# Side-chain substitutions in a minibinder against a VbhA antitoxin domain

The starting design was a 94-residue helical minibinder, set against the helices of a bacterial antitoxin VbhA domain-containing protein. None of the binders described here was made or assayed; all structures and binding effects are predictions.

Target sequence: MATTSESLAFDRGIRPVMEIVLPEKADAIIGFRTDPELQARIEELARKSTEGELTEDERAEYAGYVRANKFVAILKRQAERISNSHS

Starting design: SREELKERLKELKREAREMKKNGEDVDDIVDEILDVIAEILGEGGEDAEDFYDLYEKFENADTISELSDVLAQMEKLPSDEIMDMFDLFILLSN

A model of the two together, with the target as the first chain:
């Protein structure tokens, strides 16, 4: 409840900056690829997750990468929308 | 049994990760993984619909606010269910 209200206020606060930044960088964001060394680490954490071998620190690390990858996926979709609109 | 279901879940995840590495389509095996997760949740007296609803919200989140809301709701889940969602996301995102 309180977390949701804080999330809406945060989003409102950063939205104008995001709308300025995304149009200028849309093509770069759409083409962004995760660094191969980072991708290999994420794959190793996924393997450990499957086997139940994640330590507490590795669990937090895995969660962090998943959250970052989802955030990037959102940015790419929004960049594609901006790139496809003629403004 | 629950132990047999958990071992089958590991086997399916191992197979899915190998299929992904080989460039194979994982959609069918992901559906099977979801079915086994639902059976495990039912054995534990949990409602699999809550898991499916939250996973769908995670996959469909399209704004920073929506992502923030779904992450806050994930804090209500046991750790194993959160890890299952993360594993599925990684399988499908690469």
């Amino acid at each position: 409840m309180a977390t949701t209200s804080e999330s809406l206020a945060f989003d409102r606060g950063i939205r104008p900056v995001m709308e300025i930044v995304l149009p200028e960088k849309a093509d770069a964001i759409i083409g962004f690829r995760t660094d191969p060394e980072l991708q290999a680490r994420i794959e190793e954490l996924a393997r450990k997750s499957t086997e139940g071998e994640l330590t507490e620190d590795e669990r937090a690390e895995y969660a962090g990468y998943v959250r970052a990858n989802k955030f990037v996926a959102i940015l790419k979709r929004q960049a594609e929308r901006i790139s496809n609109s003629h403004s | 049994s629950r132990e047999e279901l958990k071992e089958r879940l590991k086997e399916l995840k191992r197979e899915a990760r190998e299929m992904k590495k080989n460039g194979e389509d994982v959609d069918d095996i992901v559906d099977e993984i979801l079915d086994v997760i639902a059976e495990i949740l039912g054995e534990g007296g949990e409602d699999a619909e809550d898991f499916y609803d939250l996973y769908e919200k995670f996959e469909n989140a399209d704004t920073i606010s929506e992502l923030s809301d779904v992450l806050a709701q994930m804090e209500k889940l046991p750790s194993d269910e959160i890890m299952d969602m993360f594993d599925l996301f990684i399988l499908l995102s690469n």

The binder's first helix lay against target Ala46, Arg47, Thr50 and Glu51. Its third and fourth helices and the intervening loop covered the target from Val66 to Arg81, with backbone hydrogen bonds to Lys70. Its fifth helix rested mainly on target Arg59, Tyr62, Ala63 and Val66. All substitutions are in the binder, and each variant was compared with its parent sequence, the best design up to that point.

## 1. Asp69Glu

The likely effect of Asp69Glu was that binding became neither stronger nor weaker. Asp69, in the fourth helix, had no stable contact with the target, and the longer glutamate only grazed target Met1 and Thr4. Keeping the charge while adding so little contact presumably changed little. The starting design remained the parent.

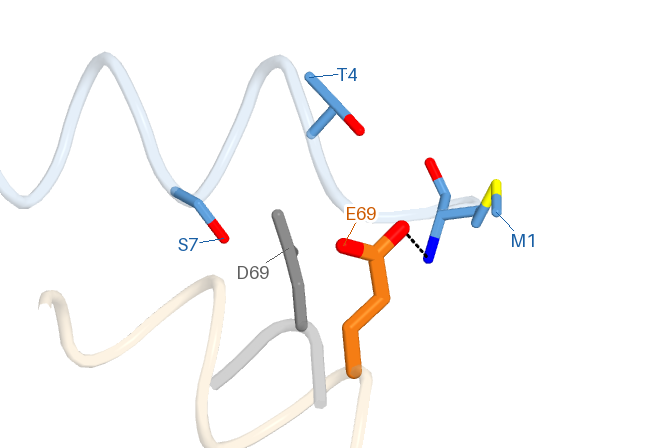
Asp69Glu near target Met1, Thr4 and Ser7, with the old side chain in gray, the new one in orange and target residues in blue. Throughout, dashed lines are the polar contacts of just the one model drawn; the text goes by what most predictions agree on, which may be fewer bonds.

## 2. Asp87Asn

The modeled complex suggested that Asp87Asn loosened binding relative to the parent sequence. Asp87, in the fifth helix, hydrogen-bonded to target Ser49 and Tyr62. Asparagine kept the Tyr62 bond but exchanged Ser49 for Thr50, and neighboring binder Phe86 lost its packing on Tyr62. A carboxylate may accept bonds from these hydroxyl groups better than a neutral amide does. Asp87 was retained.

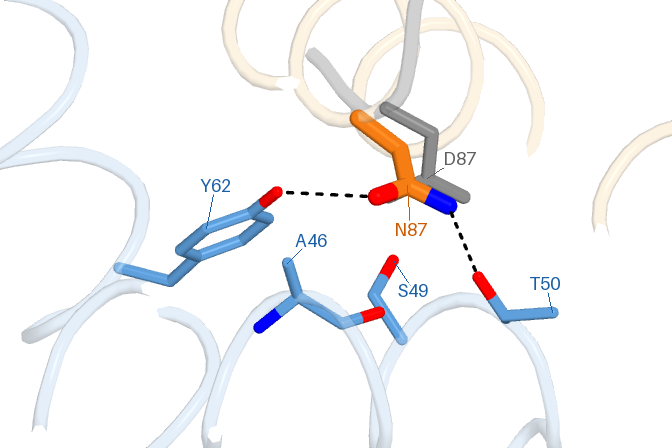
Asp87Asn with target Ala46, Ser49, Thr50 and Tyr62.

## 3. Lys57Arg/Glu59Met/Phe89Tyr

Against the target, Lys57Arg/Glu59Met/Phe89Tyr made for a better predicted binder. In the third helix, position 57 had no lasting target contact before or after, and Met59 kept the backbone hydrogen bond that Glu59 had made to target Lys70. In the fifth helix, Phe89 had packed on target Val66, Asn69 and Lys70, whereas Tyr89 touched only Lys70. Elsewhere, binder Arg17 gained a salt bridge to target Glu43 and packing on Thr50.

The contacts at the substituted positions did not explain the gain, and no substitution could be credited individually. This variant became the parent sequence.

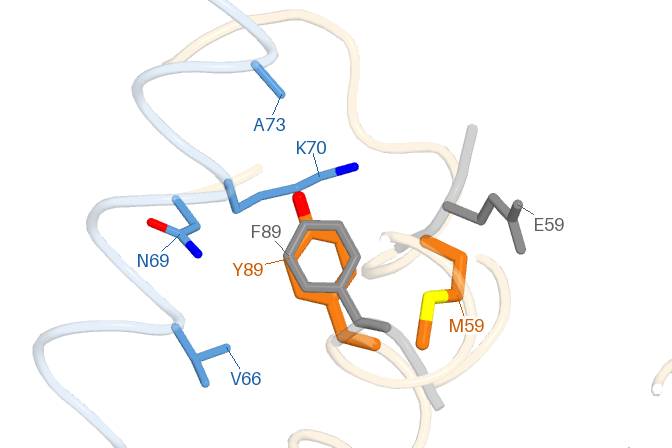
Phe89Tyr and Glu59Met with target Val66, Asn69, Lys70 and Ala73.

## 4. Asp62Arg/Ile64Gln/Asp87Phe

In the Asp62Arg/Ile64Gln/Asp87Phe variant, predicted binding was far weaker than in the parent sequence. Asp62, in the loop, had formed salt bridges with target Arg77 and Arg81; arginine instead brought a positive charge close to Arg77. Ile64, in the fourth helix, had packed on target Phe10, Ile14 and Phe71. Glutamine left the first two, although it touched Phe71 and Ile74 and hydrogen-bonded to the Phe71 backbone. Phe87 gave up the bonds to target Ser49 and Tyr62 for only glancing contact.

Charge repulsion, a polar group in a nonpolar patch and lost hydrogen bonds could each have contributed. The variant was discarded.

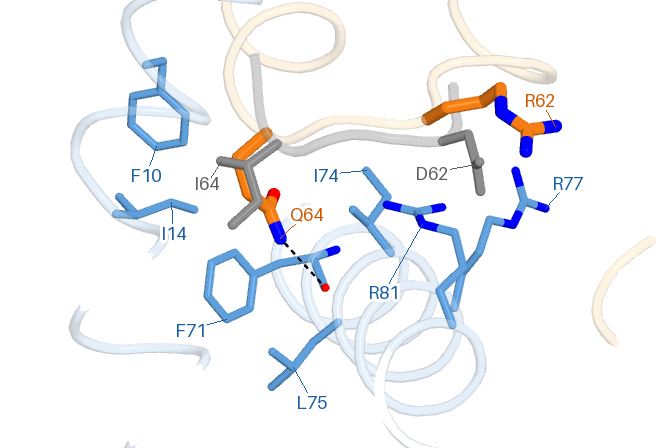
Ile64Gln and Asp62Arg with target Phe10, Ile14, Phe71, Ile74, Leu75, Arg77 and Arg81.

## 5. Ile64Glu/Glu66Lys/Phe86Val

Taken together, Ile64Glu/Glu66Lys/Phe86Val appeared in the model to disfavor binding strongly. Glu64 lost target Ile14 and placed a carboxylate against Phe10 and Phe71, where shedding its water would probably be costly. Position 66, also in the fourth helix, had no persistent target contact with either charge. Val86 still touched target Tyr62, Ala63 and Val66, but offered less surface than phenylalanine. Positions 64 and 86 were the likelier causes, though their effects were not separated. The parent was kept.

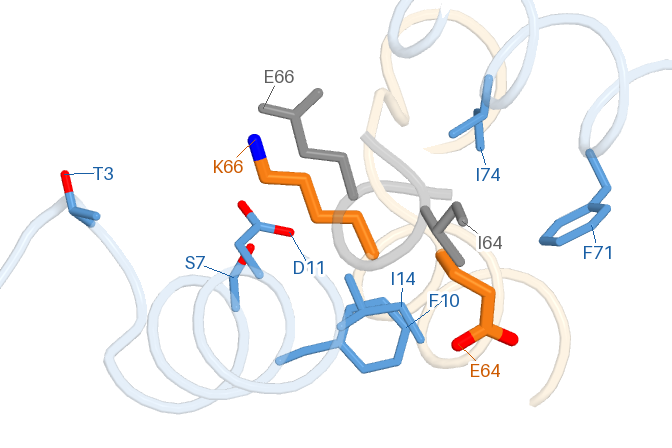
Ile64Glu and Glu66Lys with target Thr3, Ser7, Phe10, Asp11, Ile14, Phe71 and Ile74.

## 6. Phe86Tyr

Phe86Tyr most likely left binding about as strong as before. Tyrosine preserved the ring's packing on target Tyr62, Ala63 and Val66 and added a hydrogen bond to Arg67. That bond may merely have replaced one to water, leaving the aromatic packing as the main contribution. The substitution was not carried forward.

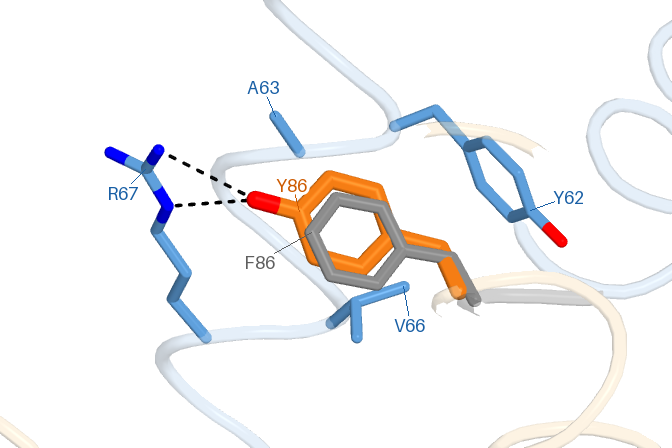
Phe86Tyr with target Tyr62, Ala63, Val66 and Arg67.

## 7. Met83Ser

Modeling suggested that Met83Ser loosened the hold on the target compared with the parent sequence. Met83, in the fifth helix, packed on target Arg59. Serine hydrogen-bonded to that arginine instead, while binder Ser79 lost a hydrogen bond to it. One polar contact thus replaced another, and the loss of methionine's nonpolar bulk probably went uncompensated. Met83 was retained.

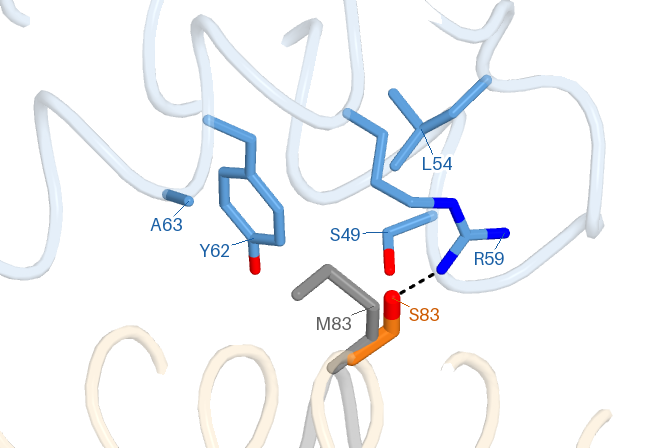
Met83Ser with target Ser49, Leu54, Arg59, Tyr62 and Ala63.

## 8. Phe58Glu/Glu75Gln/Phe86Val

Phe58Glu/Glu75Gln/Phe86Val made for a much worse predicted binder. Phe58, in the third helix, had packed on target Lys70 and bonded to it through the backbone. Glu58 kept the packing and formed a salt bridge, but the backbone bonds to Lys70 from binder positions 58, 59 and 61 disappeared. Gln75 lost the marginal contact of Glu75 with target Arg67, and Val86 no longer reached target Ala63.

The salt bridge did not rescue the combination. Phe86Val was shared with variant 5, making it a suspect, although it was not examined alone. The parent was unchanged.

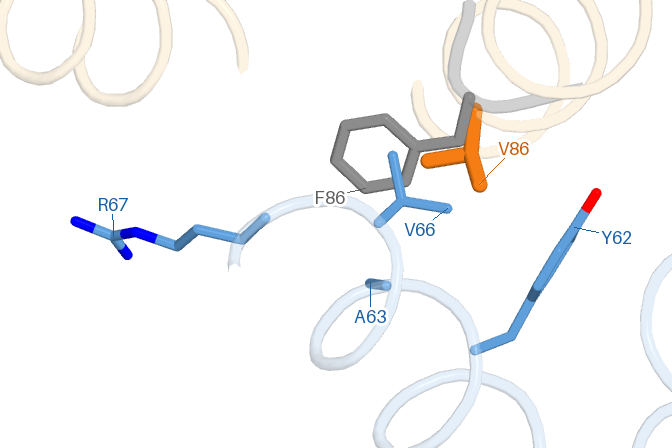
Phe86Val with target Tyr62, Ala63, Val66 and Arg67.

## 9. Phe86Lys

In the Phe86Lys variant, the computed association with the target was far weaker than in the parent sequence. Lysine touched the same target residues as phenylalanine, Tyr62, Ala63 and Val66, so contact alone did not account for the loss. A flexible, positively charged chain probably suited this nonpolar surface near target Arg67 poorly. Together with the tyrosine and valine variants, this pointed to a preference for an aromatic ring. Phe86 was retained.

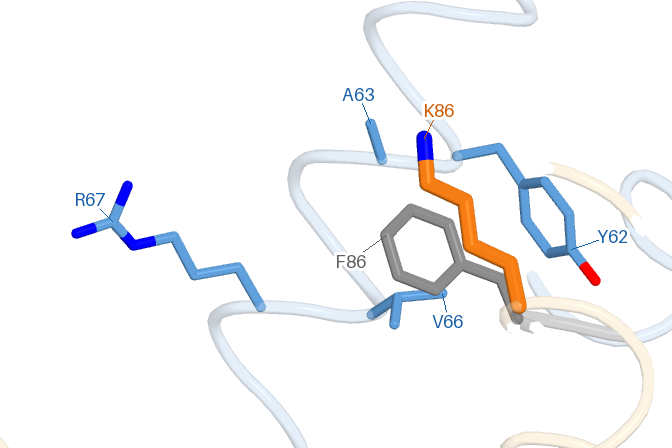
Phe86Lys with target Tyr62, Ala63, Val66 and Arg67.

## 10. Ser65Gly

Taken on its own, Ser65Gly appeared to favor binding in the model. Ser65, early in the fourth helix, had hydrogen-bonded to the backbone of target Ser7 and packed on Asp11. Glycine bonded to Asp11 through its own backbone. Nearby, binder Thr63 gained packing on target Asp11, Ile64 on Ile74 and Ser68 on Phe10, although Ala61 lost its backbone bond to Lys70.

Removing the side chain may have let this end of the helix settle closer to the target. This variant became the parent sequence.

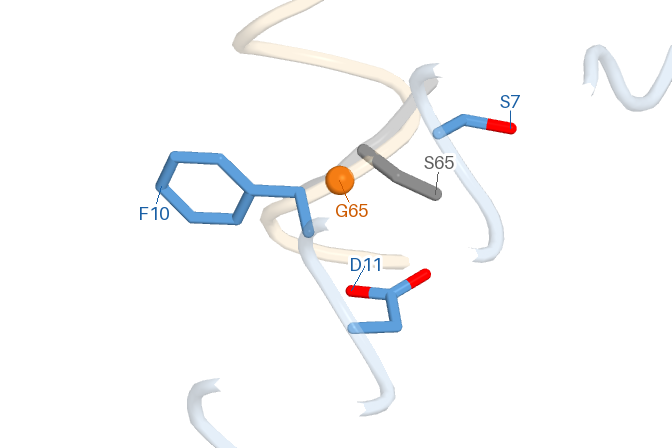
Ser65Gly with target Ser7, Phe10 and Asp11.

## 11. Leu92Gln

Leu92Gln was predicted to make binding neither stronger nor weaker. Position 92, near the end of the fifth helix, had no stable target contact as either residue, which probably explained its tolerance of a polar group. The parent was kept.

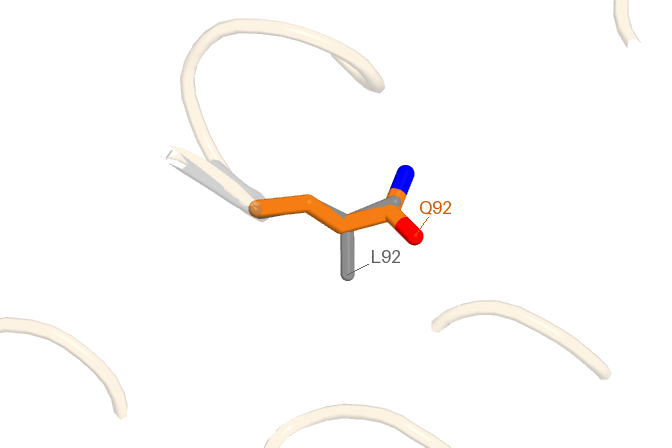
Leu92Gln, with no target residue near enough to be drawn.

## 12. Ile64Pro/Asp69Glu/Phe86Tyr

The modeled complex suggested that Ile64Pro/Asp69Glu/Phe86Tyr did not appreciably change binding relative to the parent sequence. Proline kept the packing on target Phe10, Ile14 and Phe71 but lost Ile74. In this parent, Asp69 touched target Thr4 and Glu6; glutamate did likewise, losing a hydrogen bond to Thr4 and staying near the like charge of Glu6. Tyr86 again bonded to target Arg67. Each position broadly kept its chemical character, consistent with the outcome, and the variant was not adopted.

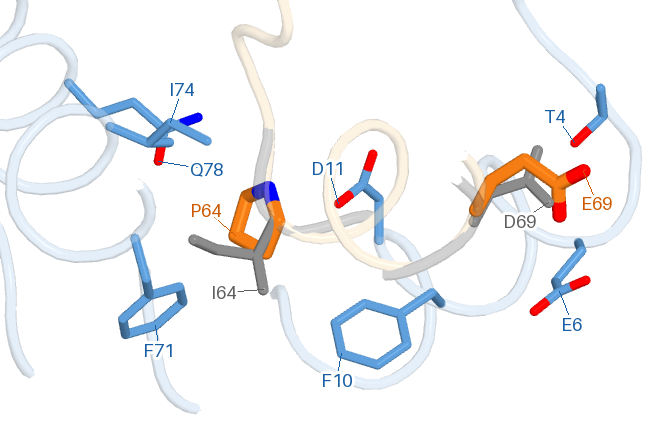
Ile64Pro and Asp69Glu with target Thr4, Glu6, Phe10, Asp11, Phe71, Ile74 and Gln78.

## 13. Ile64Pro

Against the target, Ile64Pro alone made for an essentially unchanged predicted binder. Like isoleucine, proline packed on target Phe10, Ile14, Phe71 and Ile74. Its ring is nonpolar and is often tolerated at the start of a helix. The contrast with the combinations containing Gln64 or Glu64 suggested that nonpolar character mattered more than exact shape. Ile64 was retained.

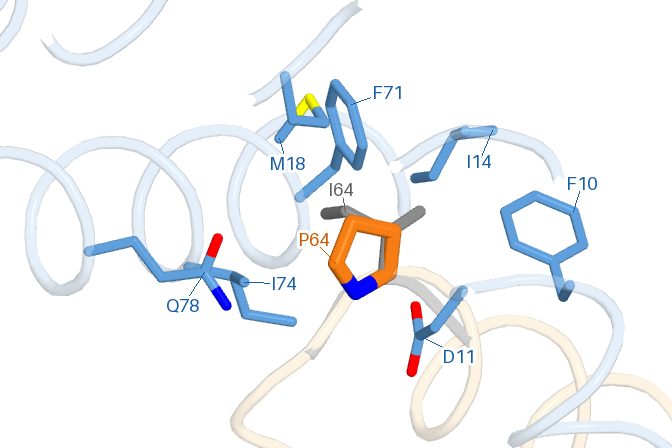
Ile64Pro with target Phe10, Asp11, Ile14, Met18, Phe71, Ile74 and Gln78.

## 14. Asp62Leu

In the Asp62Leu variant, predicted binding was about as strong as in the parent sequence. Leucine gave up the salt bridges to target Arg77 and Arg81, packed on Arg77 instead and kept the backbone hydrogen bond to Gln78. The salt bridges therefore seemed replaceable, perhaps because packing along the arginine compensated without the repulsion that Arg62 had introduced. The parent was kept.

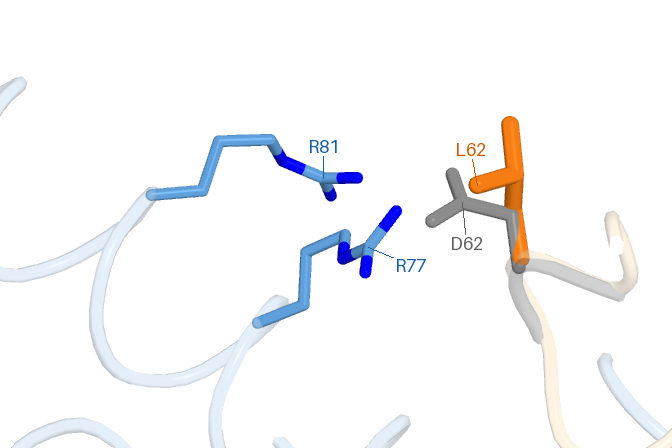
Asp62Leu with target Arg77 and Arg81.

## 15. Asp28Glu/Asp69Glu/Phe86Tyr

As a set, Asp28Glu/Asp69Glu/Phe86Tyr appeared binding-neutral in the model. Position 28, in the second helix, had no regular target contact before or after. Glu69 kept the hydrogen bond to target Thr4 and shifted its packing from Glu6 to Ser7, while remaining near the charge of Glu6. Tyr86 repeated its packing and its bond to target Arg67. These conservative substitutions were not carried forward.

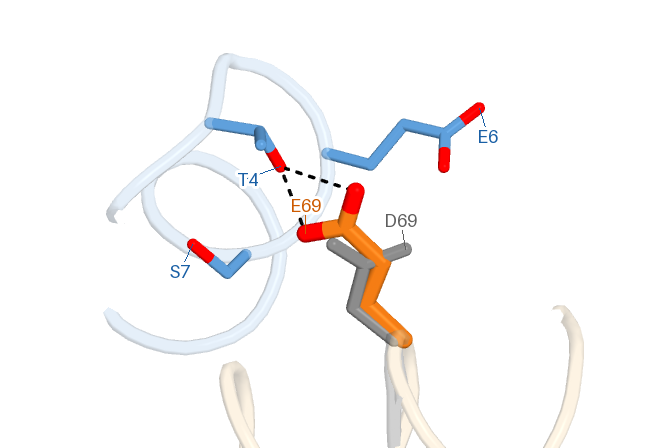
Asp69Glu with target Thr4, Glu6 and Ser7.

## 16. Arg17Tyr/Glu66Leu/Ala72Val

The likely effect of Arg17Tyr/Glu66Leu/Ala72Val was little change in binding. In the first helix, tyrosine lost the packing that Arg17 had made on target Arg47 and Thr50. In the fourth, Leu66 packed on target Thr3, which glutamate had only brushed, and Val72 grazed target Glu6, where alanine had made no stable contact. These contacts may all have been minor, or gains and losses may have canceled. The parent was unchanged.

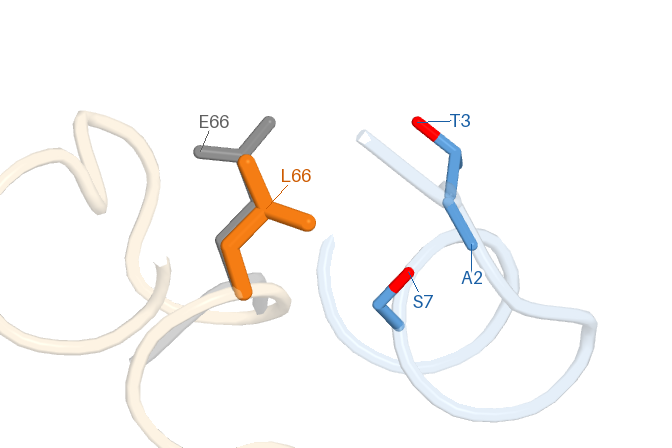
Glu66Leu with target Ala2, Thr3 and Ser7.

## 17. Asp80Ser

The model suggested that Asp80Ser left binding much as in the parent sequence. Asp80, in the fifth helix, formed a salt bridge with target Arg59, whereas serine made no lasting contact. The ion pair apparently contributed less than the packing of binder Met83 on the same arginine. The substitution was not adopted.

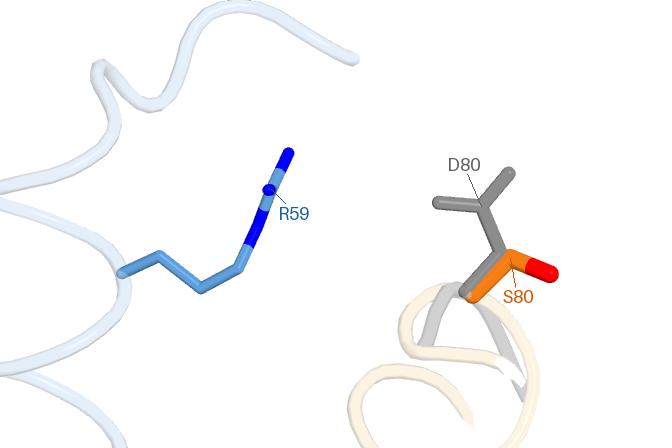
Asp80Ser with target Arg59.

## Final design and preferences of the target

The best design was variant 10, carrying Lys57Arg/Glu59Met/Ser65Gly/Phe89Tyr. It was predicted to bind far better than the starting design, with a confidently modeled interface.

Final design: SREELKERLKELKREAREMKKNGEDVDDIVDEILDVIAEILGEGGEDAEDFYDLYERFMNADTIGELSDVLAQMEKLPSDEIMDMFDLYILLSN

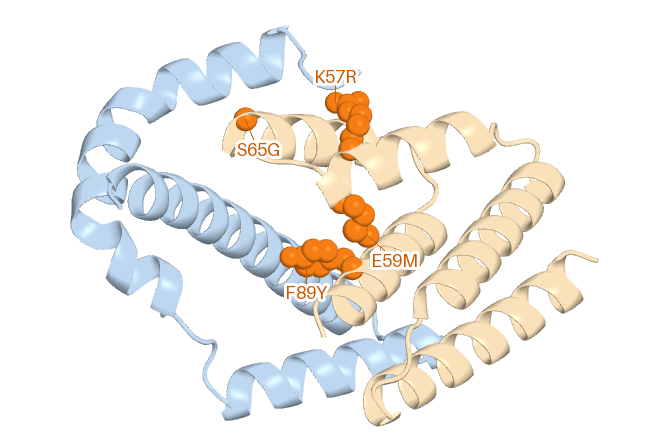
The final complex, with the target in pale blue, the binder in pale orange and side chains that differ from the start as orange spheres.

The predictions favored an aromatic ring at binder position 86, over target Tyr62, Ala63 and Val66. Beside it, they preferred methionine to serine at 83, against target Arg59, and aspartate to asparagine at 87, bonded to target Ser49 and Tyr62. At the start of the fourth helix, they favored glycine at 65, next to target Asp11, and were consistent with a need for a nonpolar residue at 64, against target Phe10, Ile14, Phe71 and Ile74. Arg57, Met59 and Tyr89 were supported only as a group.

The clearest substitution to avoid was lysine at 86. Valine at 86, glutamine or glutamate at 64, arginine at 62, glutamate at 58 and phenylalanine at 87 also warranted caution, though they were seen only in combinations. The salt bridges from binder positions 62 and 80 were individually dispensable in the models, which overall favored close, nonpolar packing supported by well-placed hydrogen bonds.